The target is orotidine-5'-phosphate decarboxylase from Microbacteriaceae: MRSFGARLWDSLGQFGPLCVGIDPHASLLESWGLDATADGARRFGLRVVEACAGRVGVVKPQVAFFERYGSAGFAALEDILAAARSAGLIVIADAKRGDIGTTMDGYAAAWLEPGSPLEADAVTLSPYLGPDSLYATITTAIRREKGVFVLAATSNPEGLPVQTALTRDDSAPGDESVAARVAREIGSQ

The starting design is a 67-residue minibinder: ERYLLDVDTDGKRFTVTNFGSRIASSYTGKWLSDTKLRLVNDDDPTDVLEVDLASKKVIHYLNGKVQ

Backbone model:
Amino acid sequence: MRSFGARLWDSLGQFGPLCVGIDPHASLLESWGLDATADGARRFGLRVVEACAGRVGVVKPQVAFFERYGSAGFAALEDILAAARSAGLIVIADAKRGDIGTTMDGYAAAWLEPGSPLEADAVTLSPYLGPDSLYATITTAIRREKGVFVLAATSNPEGLPVQTALTRDDSAPGDESVAARVAREIGSQ
Amino acid sequence: ERYLLDVDTDGKRFTVTNFGSRIASSYTGKWLSDTKLRLVNDDDPTDVLEVDLASKKVIHYLNGKVQ
């Protein structure tokens, strides 16, 4: 099995650089003639997967737009993830998870372990508690040939978030900003 | 140099990951045609990506100079 980075590189070469978000907010569902429900979100996501297959290599479901419908929303997301995997798409779960200790193990098991109904190719992580808090999840991602995208927030409300894609386990030297350190640690192989 | 262009479903706001620098930044996009796209960095108007989805090429300009 090839690393996430290698799979992503091949996809970018074959289909180009576009990653399509699956963000079924209510007004978007309505514009597609769908109800603002878990079933509407499911139908929306399946239509996006169908449109992307063979044309775009990467999709990124925003988990918040499914979890708002509770267990039915997660069931919809699972259907979409299974369909995307069957279509050969690389899936980035935009879950923005961040915590400490064994809590991060739970998120790694849910989003990155093969056989999980929420299994994705990569997951977004929040480094709020420092980059060391993410280490176990990053290690799991590398071991499972998966990826992480770490949000590196800027320092004020006018700043824009910075995200970095990584699939490496390496040590970091010296002092630097949290965002730069997280980006370097995660980008290391 | 490779990029990931993460577009919201509305097709206007982009998070762009530059795999050389390993940094992602927010861009606002304008569709010039069904396959051509111009992205301007929300924090630096001189940072521009011209994207041709048909040829799968991305050209990065900084201060008007190809990178």

The binder's first strand pairs with the target's backbone at Pro17 and Cys19. Nearby binder side chains meet a helix carrying Leu8, Trp9 and Leu12, the stretch from Gln14 to Gly16, and a sheet surface that includes Phe149 and Lys60. All structures and outcomes here come from computer prediction, with nothing measured. Changes always refer to binder residues, and each mutant is compared with the current lead, initially the starting design.

## Mutant 1: positions 4 and 6

Leu4 packs against the target's Cys19, Val58 and Phe149, while Asp6 touches Cys19 and forms a salt bridge with Lys60. Is Leu4Phe + Asp6Ser at least as good as the current lead?

No, it is predicted to fall far short, with no reliable placement on the target. A rigid ring may crowd position 4, though serine also gives up the salt bridge.

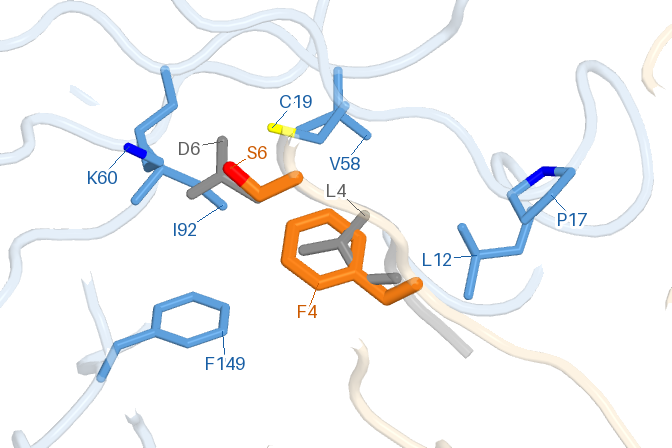
Leu4Phe + Asp6Ser near the target's Cys19, Lys60 and Phe149, with old side chains gray, new ones orange and target residues blue. These views use one predicted model apiece and draw its polar contacts as dashes; the text follows the consensus of the predictions, so the two can differ.

## Mutant 2: positions 24 and 51

Ala24 grazes the target's loop from Val162 to Thr164, and Val51 grazes Pro17. Can we order Ala24Glu + Val51Leu without worrying about binding?

No, predicted binding drops steeply, and no convincing complex forms. Such faint original contacts don't explain the loss.

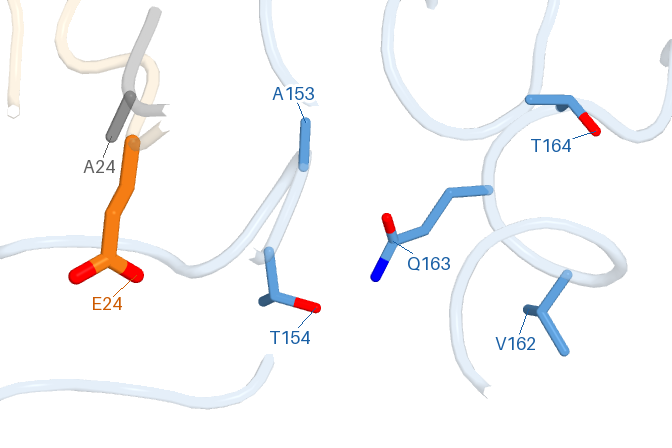
Ala24Glu beside the target's Val162, Gln163 and Thr164.

## Mutant 3: positions 2 and 56

Arg2 hydrogen-bonds to the backbone of the target's Trp9 and rests against Trp9 and Leu12. Lys56 bonds to the backbone of Gln14 and lies along Gln14 to Gly16. Should Arg2Tyr + Lys56Arg enhance or reduce affinity?

It is expected to reduce it greatly, and the binder's position becomes uncertain. Arginine keeps the charge at 56, so shape may matter there, or losing Arg2 may be enough.

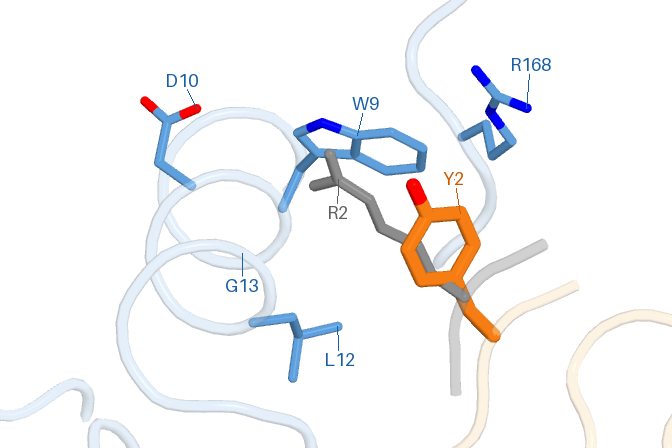
Arg2Tyr near the target's Trp9, Leu12 and Gly13.

## Mutant 4: positions 4 and 19

Leu4 sits on the target's Cys19, Val58 and Phe149, and Phe19 covers Leu8, Trp9 and Leu12. Does binding go down after Leu4Met + Phe19Leu?

No, predicted binding goes up, and this becomes the current lead. Met4 keeps Cys19 and Phe149, trading Val58 for Leu8, Leu12 and Ile92, while Leu19 holds the same three helix residues. The binder shifts: Arg2 reaches Gly13, and Val7 loses its Leu18 contact and backbone bond to Cys19. Flexible methionine plausibly fits the hydrophobic space between helix and sheet, although either change could be responsible.

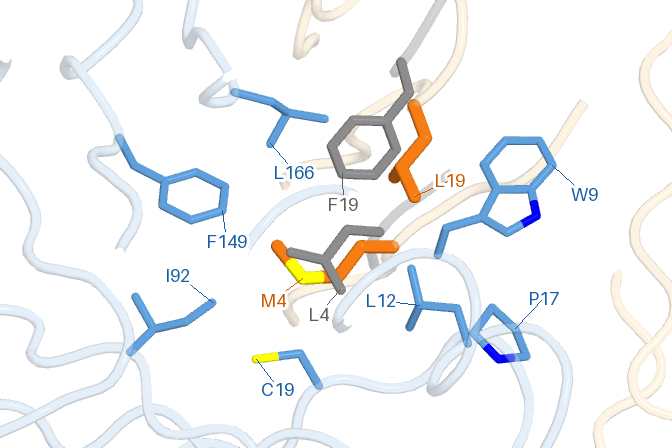
Leu4Met + Phe19Leu among the target's Trp9, Leu12, Cys19, Ile92 and Phe149.

## Mutant 5: positions 2 and 56

Arg2 and Lys56 still bond to the target's backbone at Trp9 and Gln14. Suppose Arg2Trp + Lys56Tyr were present. Would the binder be poorer?

Yes, far poorer in the prediction, with no trustworthy docked structure. Aromatic rings probably cannot reach those backbone groups the way long, flexible hydrogen-bond donors do.

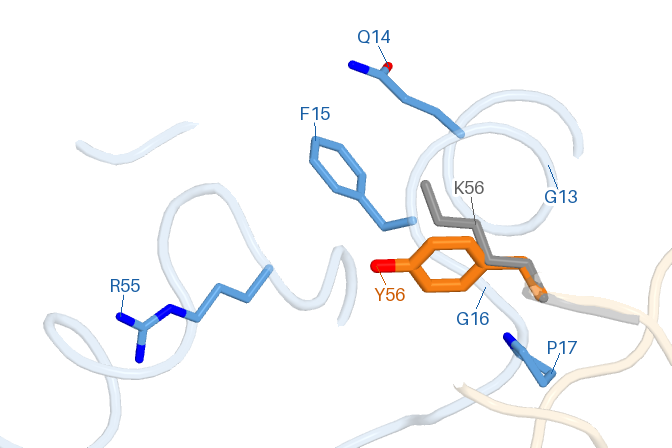
Lys56Tyr, laid onto the earlier design's pose, near the target's Gln14, Phe15 and Gly16.

## Mutant 6: positions 3 and 19

Tyr3 brushes the target's Leu12 and Pro17, and Leu19 rests on Leu8, Trp9 and Leu12. Does Tyr3Ile + Leu19Asp clear the bar set by the current lead?

No, it is computed to miss by a wide margin. Ile3 settles on Pro17, and the shifted binder gains backbone bonds from Val7 to Cys19 and Gly21, but Asp19 retains only Trp9. A short, charged side chain on this hydrophobic patch likely costs more than those bonds return.

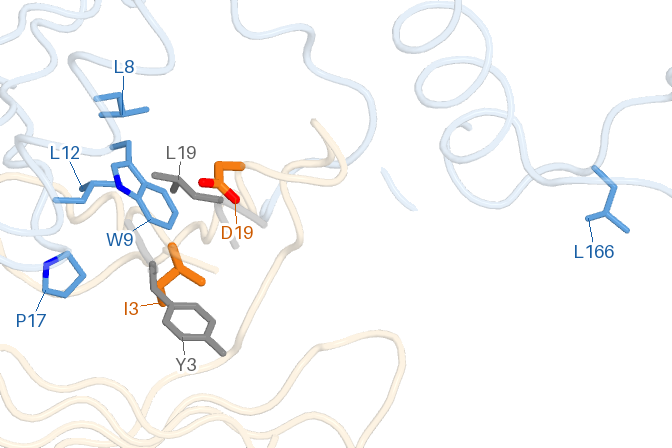
Tyr3Ile + Leu19Asp near the target's Leu8, Trp9, Leu12 and Pro17.

## Mutant 7: positions 2 and 4

Arg2 holds the target's Trp9 backbone, and Met4 nestles among Leu8, Leu12, Cys19, Ile92 and Phe149. Is Arg2Gln + Met4Trp a safe order?

No, binding is expected to fall sharply, and no dependable binding mode emerges. Tryptophan may be too bulky for the pocket, and glutamine lacks arginine's reach and charge.

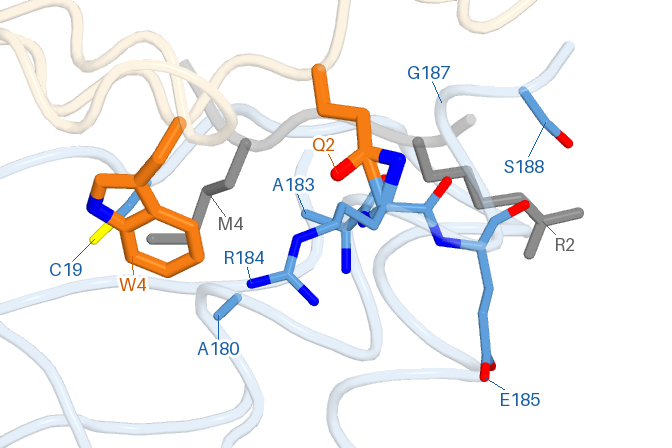
Arg2Gln + Met4Trp, shown with the target's Cys19, Ala180, Arg184 and Glu185.

## Mutant 8: positions 5 and 17

Leu5 makes backbone bonds with the target's Pro17 and Cys19 and leans on Pro17, while Thr17 just reaches Phe149. Which way does Leu5Glu + Thr17Val move affinity?

The prediction is strongly downward, and the complex is left unresolved. Glutamate could make the same backbone bonds, so its charge beside a nonpolar proline is a plausible cause.

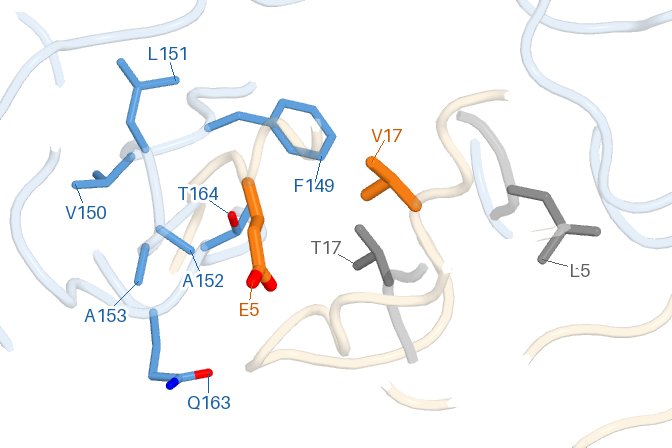
Leu5Glu + Thr17Val, laid onto the earlier design's pose, with the target's Phe149, Leu151 and Gln163.

## Mutant 9: positions 2 and 19

Arg2 and Leu19 both contact the target's helix around Trp9. Does binding decline with Arg2Glu + Leu19Glu?

Yes, predicted binding declines heavily, and the binder finds no clear seat. Charged glutamate cannot donate Arg2's hydrogen bond and is probably a poor cover for the helix's leucines.

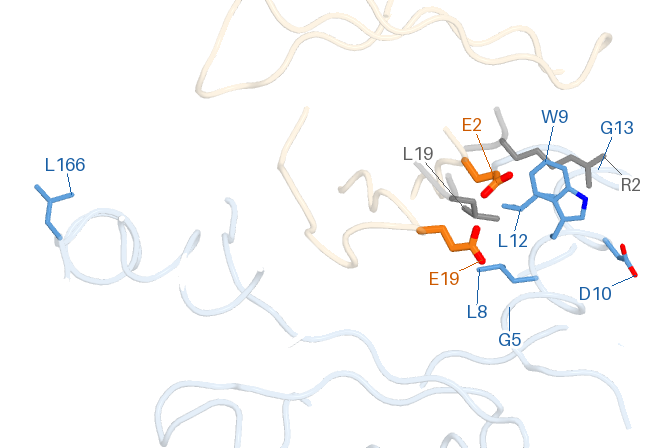
Arg2Glu + Leu19Glu beside the target's Leu8, Trp9, Asp10 and Leu12.

## Mutant 10: positions 19 and 56

Leu19 spans the target's Leu8, Trp9 and Leu12, while Lys56 bonds to Gln14 and touches Phe15 and Gly16. Would Leu19Val + Lys56Val make a poorer binder?

Yes, the modelled binder is poorer. Val19 reaches only Trp9, and Val56 only Gly16, without the hydrogen bond. The binder's Thr9 also loses contact with Asp23. Valine is hydrophobic but appears too short for one or both jobs.

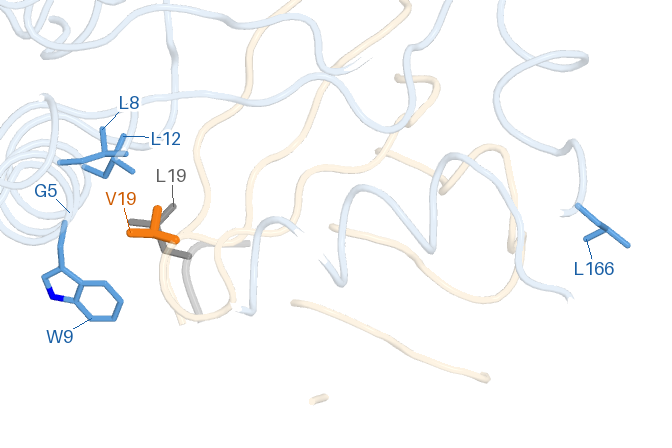
Leu19Val near the target's Leu8, Trp9 and Leu12.

## Mutant 11: positions 17 and 55

Thr17 skims the target's Phe149, and Ser55 has no lasting contact. Does Thr17Tyr + Ser55Asp measure up to the current lead?

Yes, it is predicted to roughly match it, and neither change is carried forward. Tyr17 packs against Phe149, while Asp55 stays out of the interface. An added aromatic contact brings no clear net gain here.

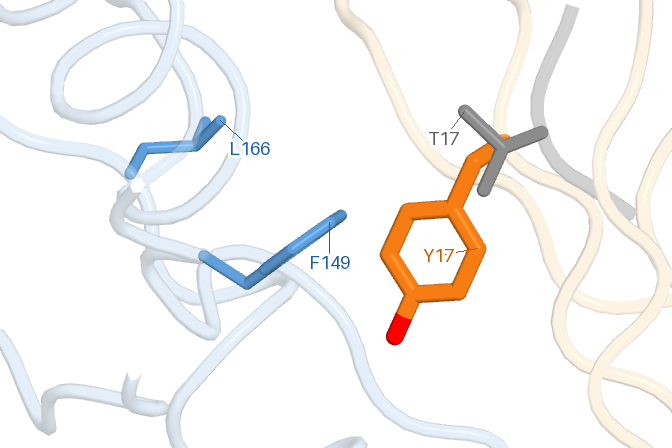
Thr17Tyr beside the target's Phe149 and Leu166.

## Mutant 12: positions 5 and 24

Leu5 lies on the target's Pro17 within the paired strand, and Ala24 now has no consistent partner. Can we order Leu5Phe + Ala24Lys without losing binding?

No, a large loss is predicted, with no credible arrangement of the two chains. The ring may disturb strand pairing, though lysine's part cannot be separated out.

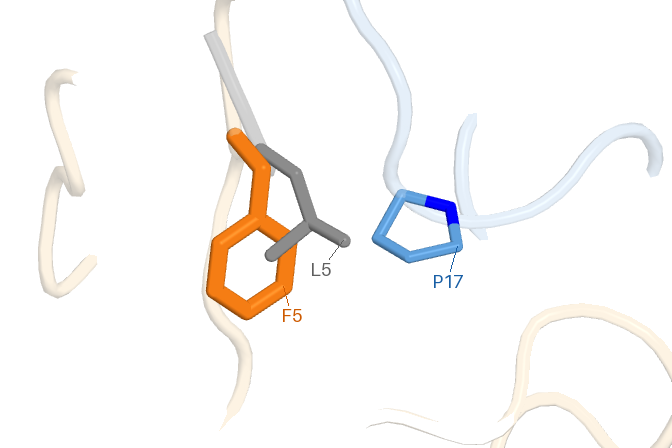
Leu5Phe next to the target's Pro17.

## Mutant 13: positions 2 and 24

Arg2 bonds to the target's Trp9 and touches Trp9 and Gly13, while Ala24 sits clear. Is Arg2Pro + Ala24Pro likely to raise or lower affinity?

It is expected to lower it greatly. Pro2 keeps only the packing on Trp9, and Pro24 brushes Ala153. The binder shifts, and Val7 and Thr9 gain bonds to the target's backbone. Those may not offset the lost Arg2 bond, or the strain of a proline in the binder's third strand.

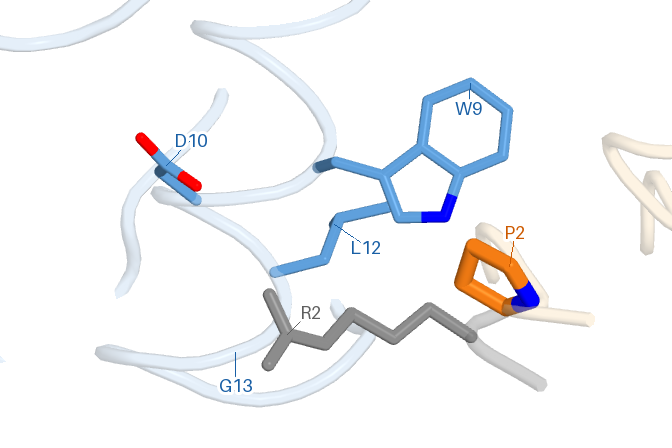
Arg2Pro near the target's Trp9, Leu12 and Gly13.

## Mutant 14: positions 6 and 24

Asp6 touches the target's Cys19 and pairs with Lys60, and Ala24 has no regular contact. Does binding weaken after Asp6Ala + Ala24Ser?

No, predicted binding strengthens, and this takes over as the current lead. Ala6 keeps Cys19 without the salt bridge, and Ser24 lightly meets Val162 to Thr164. Val7 gains backbone bonds to Cys19 and Gly21, and Thr9 bonds to His25. Alanine may let the strands pair more fully, though Ser24 could contribute. The result also makes the ring at position 4 the likelier problem in mutant 1.

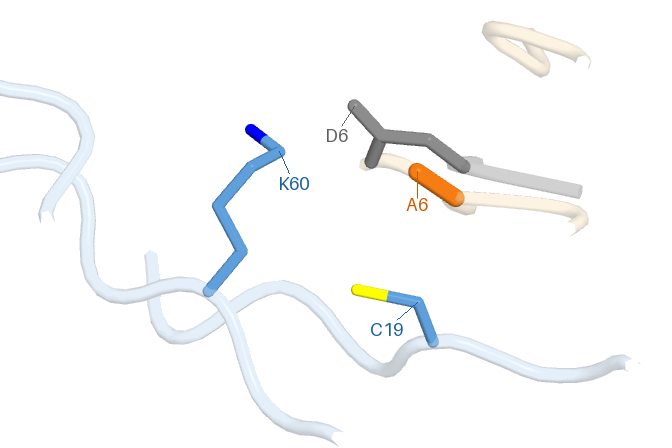
Asp6Ala beside the target's Cys19 and Lys60.

## Mutant 15: positions 26 and 56

Ser26 makes no stable contact, while Lys56 runs along the target's Gln14 to Gly16 and bonds to the Gln14 backbone. Suppose we add Ser26Asn + Lys56Ala. Is the binder worse off?

Yes, far worse in the prediction, which cannot place it reliably. Alanine removes both the reach and the hydrogen-bond donor at 56, making it the likelier cause.

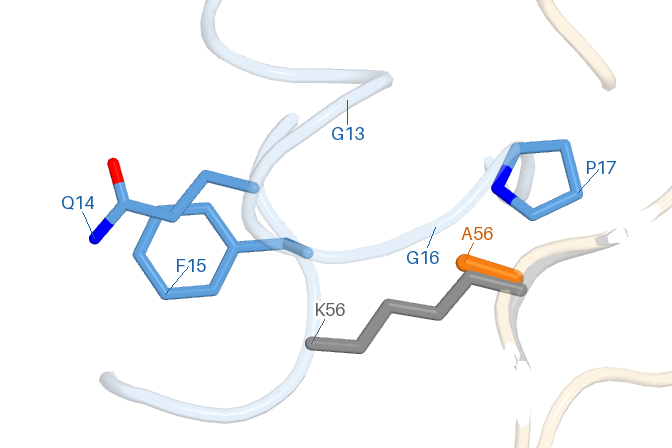
Lys56Ala, laid onto the earlier design's pose, near the target's Gln14, Phe15 and Gly16.

## Mutant 16: positions 9 and 21

Thr9 touches the target's Asp23, His25 and Leu28 and bonds to His25, while Ser21 has no persistent contact. Does Thr9Ser + Ser21Thr at least equal the current lead?

Yes, it is predicted to surpass it, and both changes are kept. Ser9 trades His25 and Leu28 for hydrogen bonds to the Gly21 backbone and to both the backbone and side chain of Asp23. Thr21 stays unengaged. The binder's Arg22 now meets Leu166, and its Asp8 comes near the like-charged Asp23. Dropping a methyl group may let position 9 tuck in closer, though Thr21 could help indirectly.

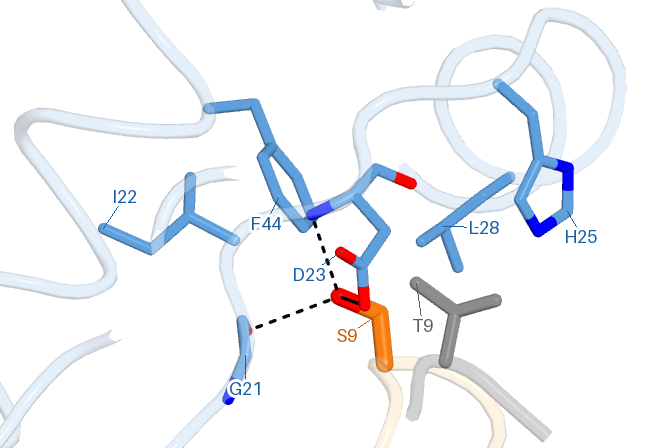
Thr9Ser near the target's Gly21, Asp23, His25 and Leu28.

## What this target wants

Mutant 16 is the best design overall, with a confidently modelled interface and a predicted ranking far above the start. It carries Leu4Met + Asp6Ala + Thr9Ser + Phe19Leu + Ser21Thr + Ala24Ser.

Its sequence is: ERYMLAVDSDGKRFTVTNLGTRISSSYTGKWLSDTKLRLVNDDDPTDVLEVDLASKKVIHYLNGKVQ

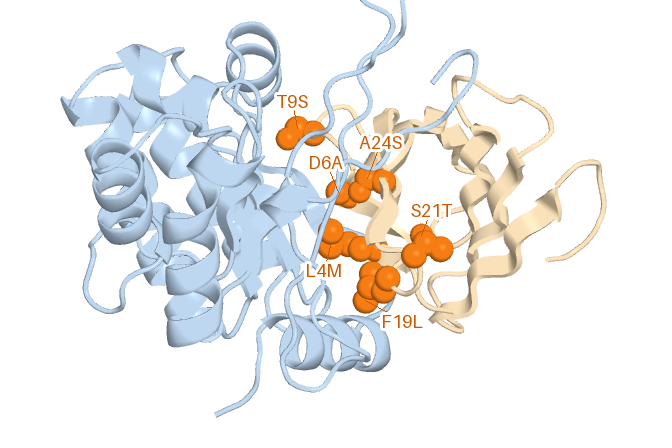
The final complex, with the target pale blue, the binder pale orange and the side chains that differ from the start as orange spheres.

Changes always came in pairs, so preferences at single positions are inferences. The predictions favor a binder strand whose Leu5 and Val7 pair with the target's backbone from Pro17 to Gly21, with a small alanine at 6 and a hydrogen-bonding serine at 9. The salt bridge to Lys60 appears dispensable.

They also favor flexible, hydrophobic methionine at binder position 4, and a nonpolar residue at 19, such as leucine, long enough to span the target's Leu8, Trp9 and Leu12. The binder's Arg2 and Lys56 bond to the target's backbone at Trp9 and Gln14, and every mutant replacing either fares worse. Its Leu53 and Val58 add packing on the target's Pro17, though neither is varied.

The predictions argue against aromatic rings at binder positions 4 and 5, acidic residues at 5 and 19, and short side chains at 19 and 56. Extra strand pairing does not appear to make up for losing the grip on the target's helix.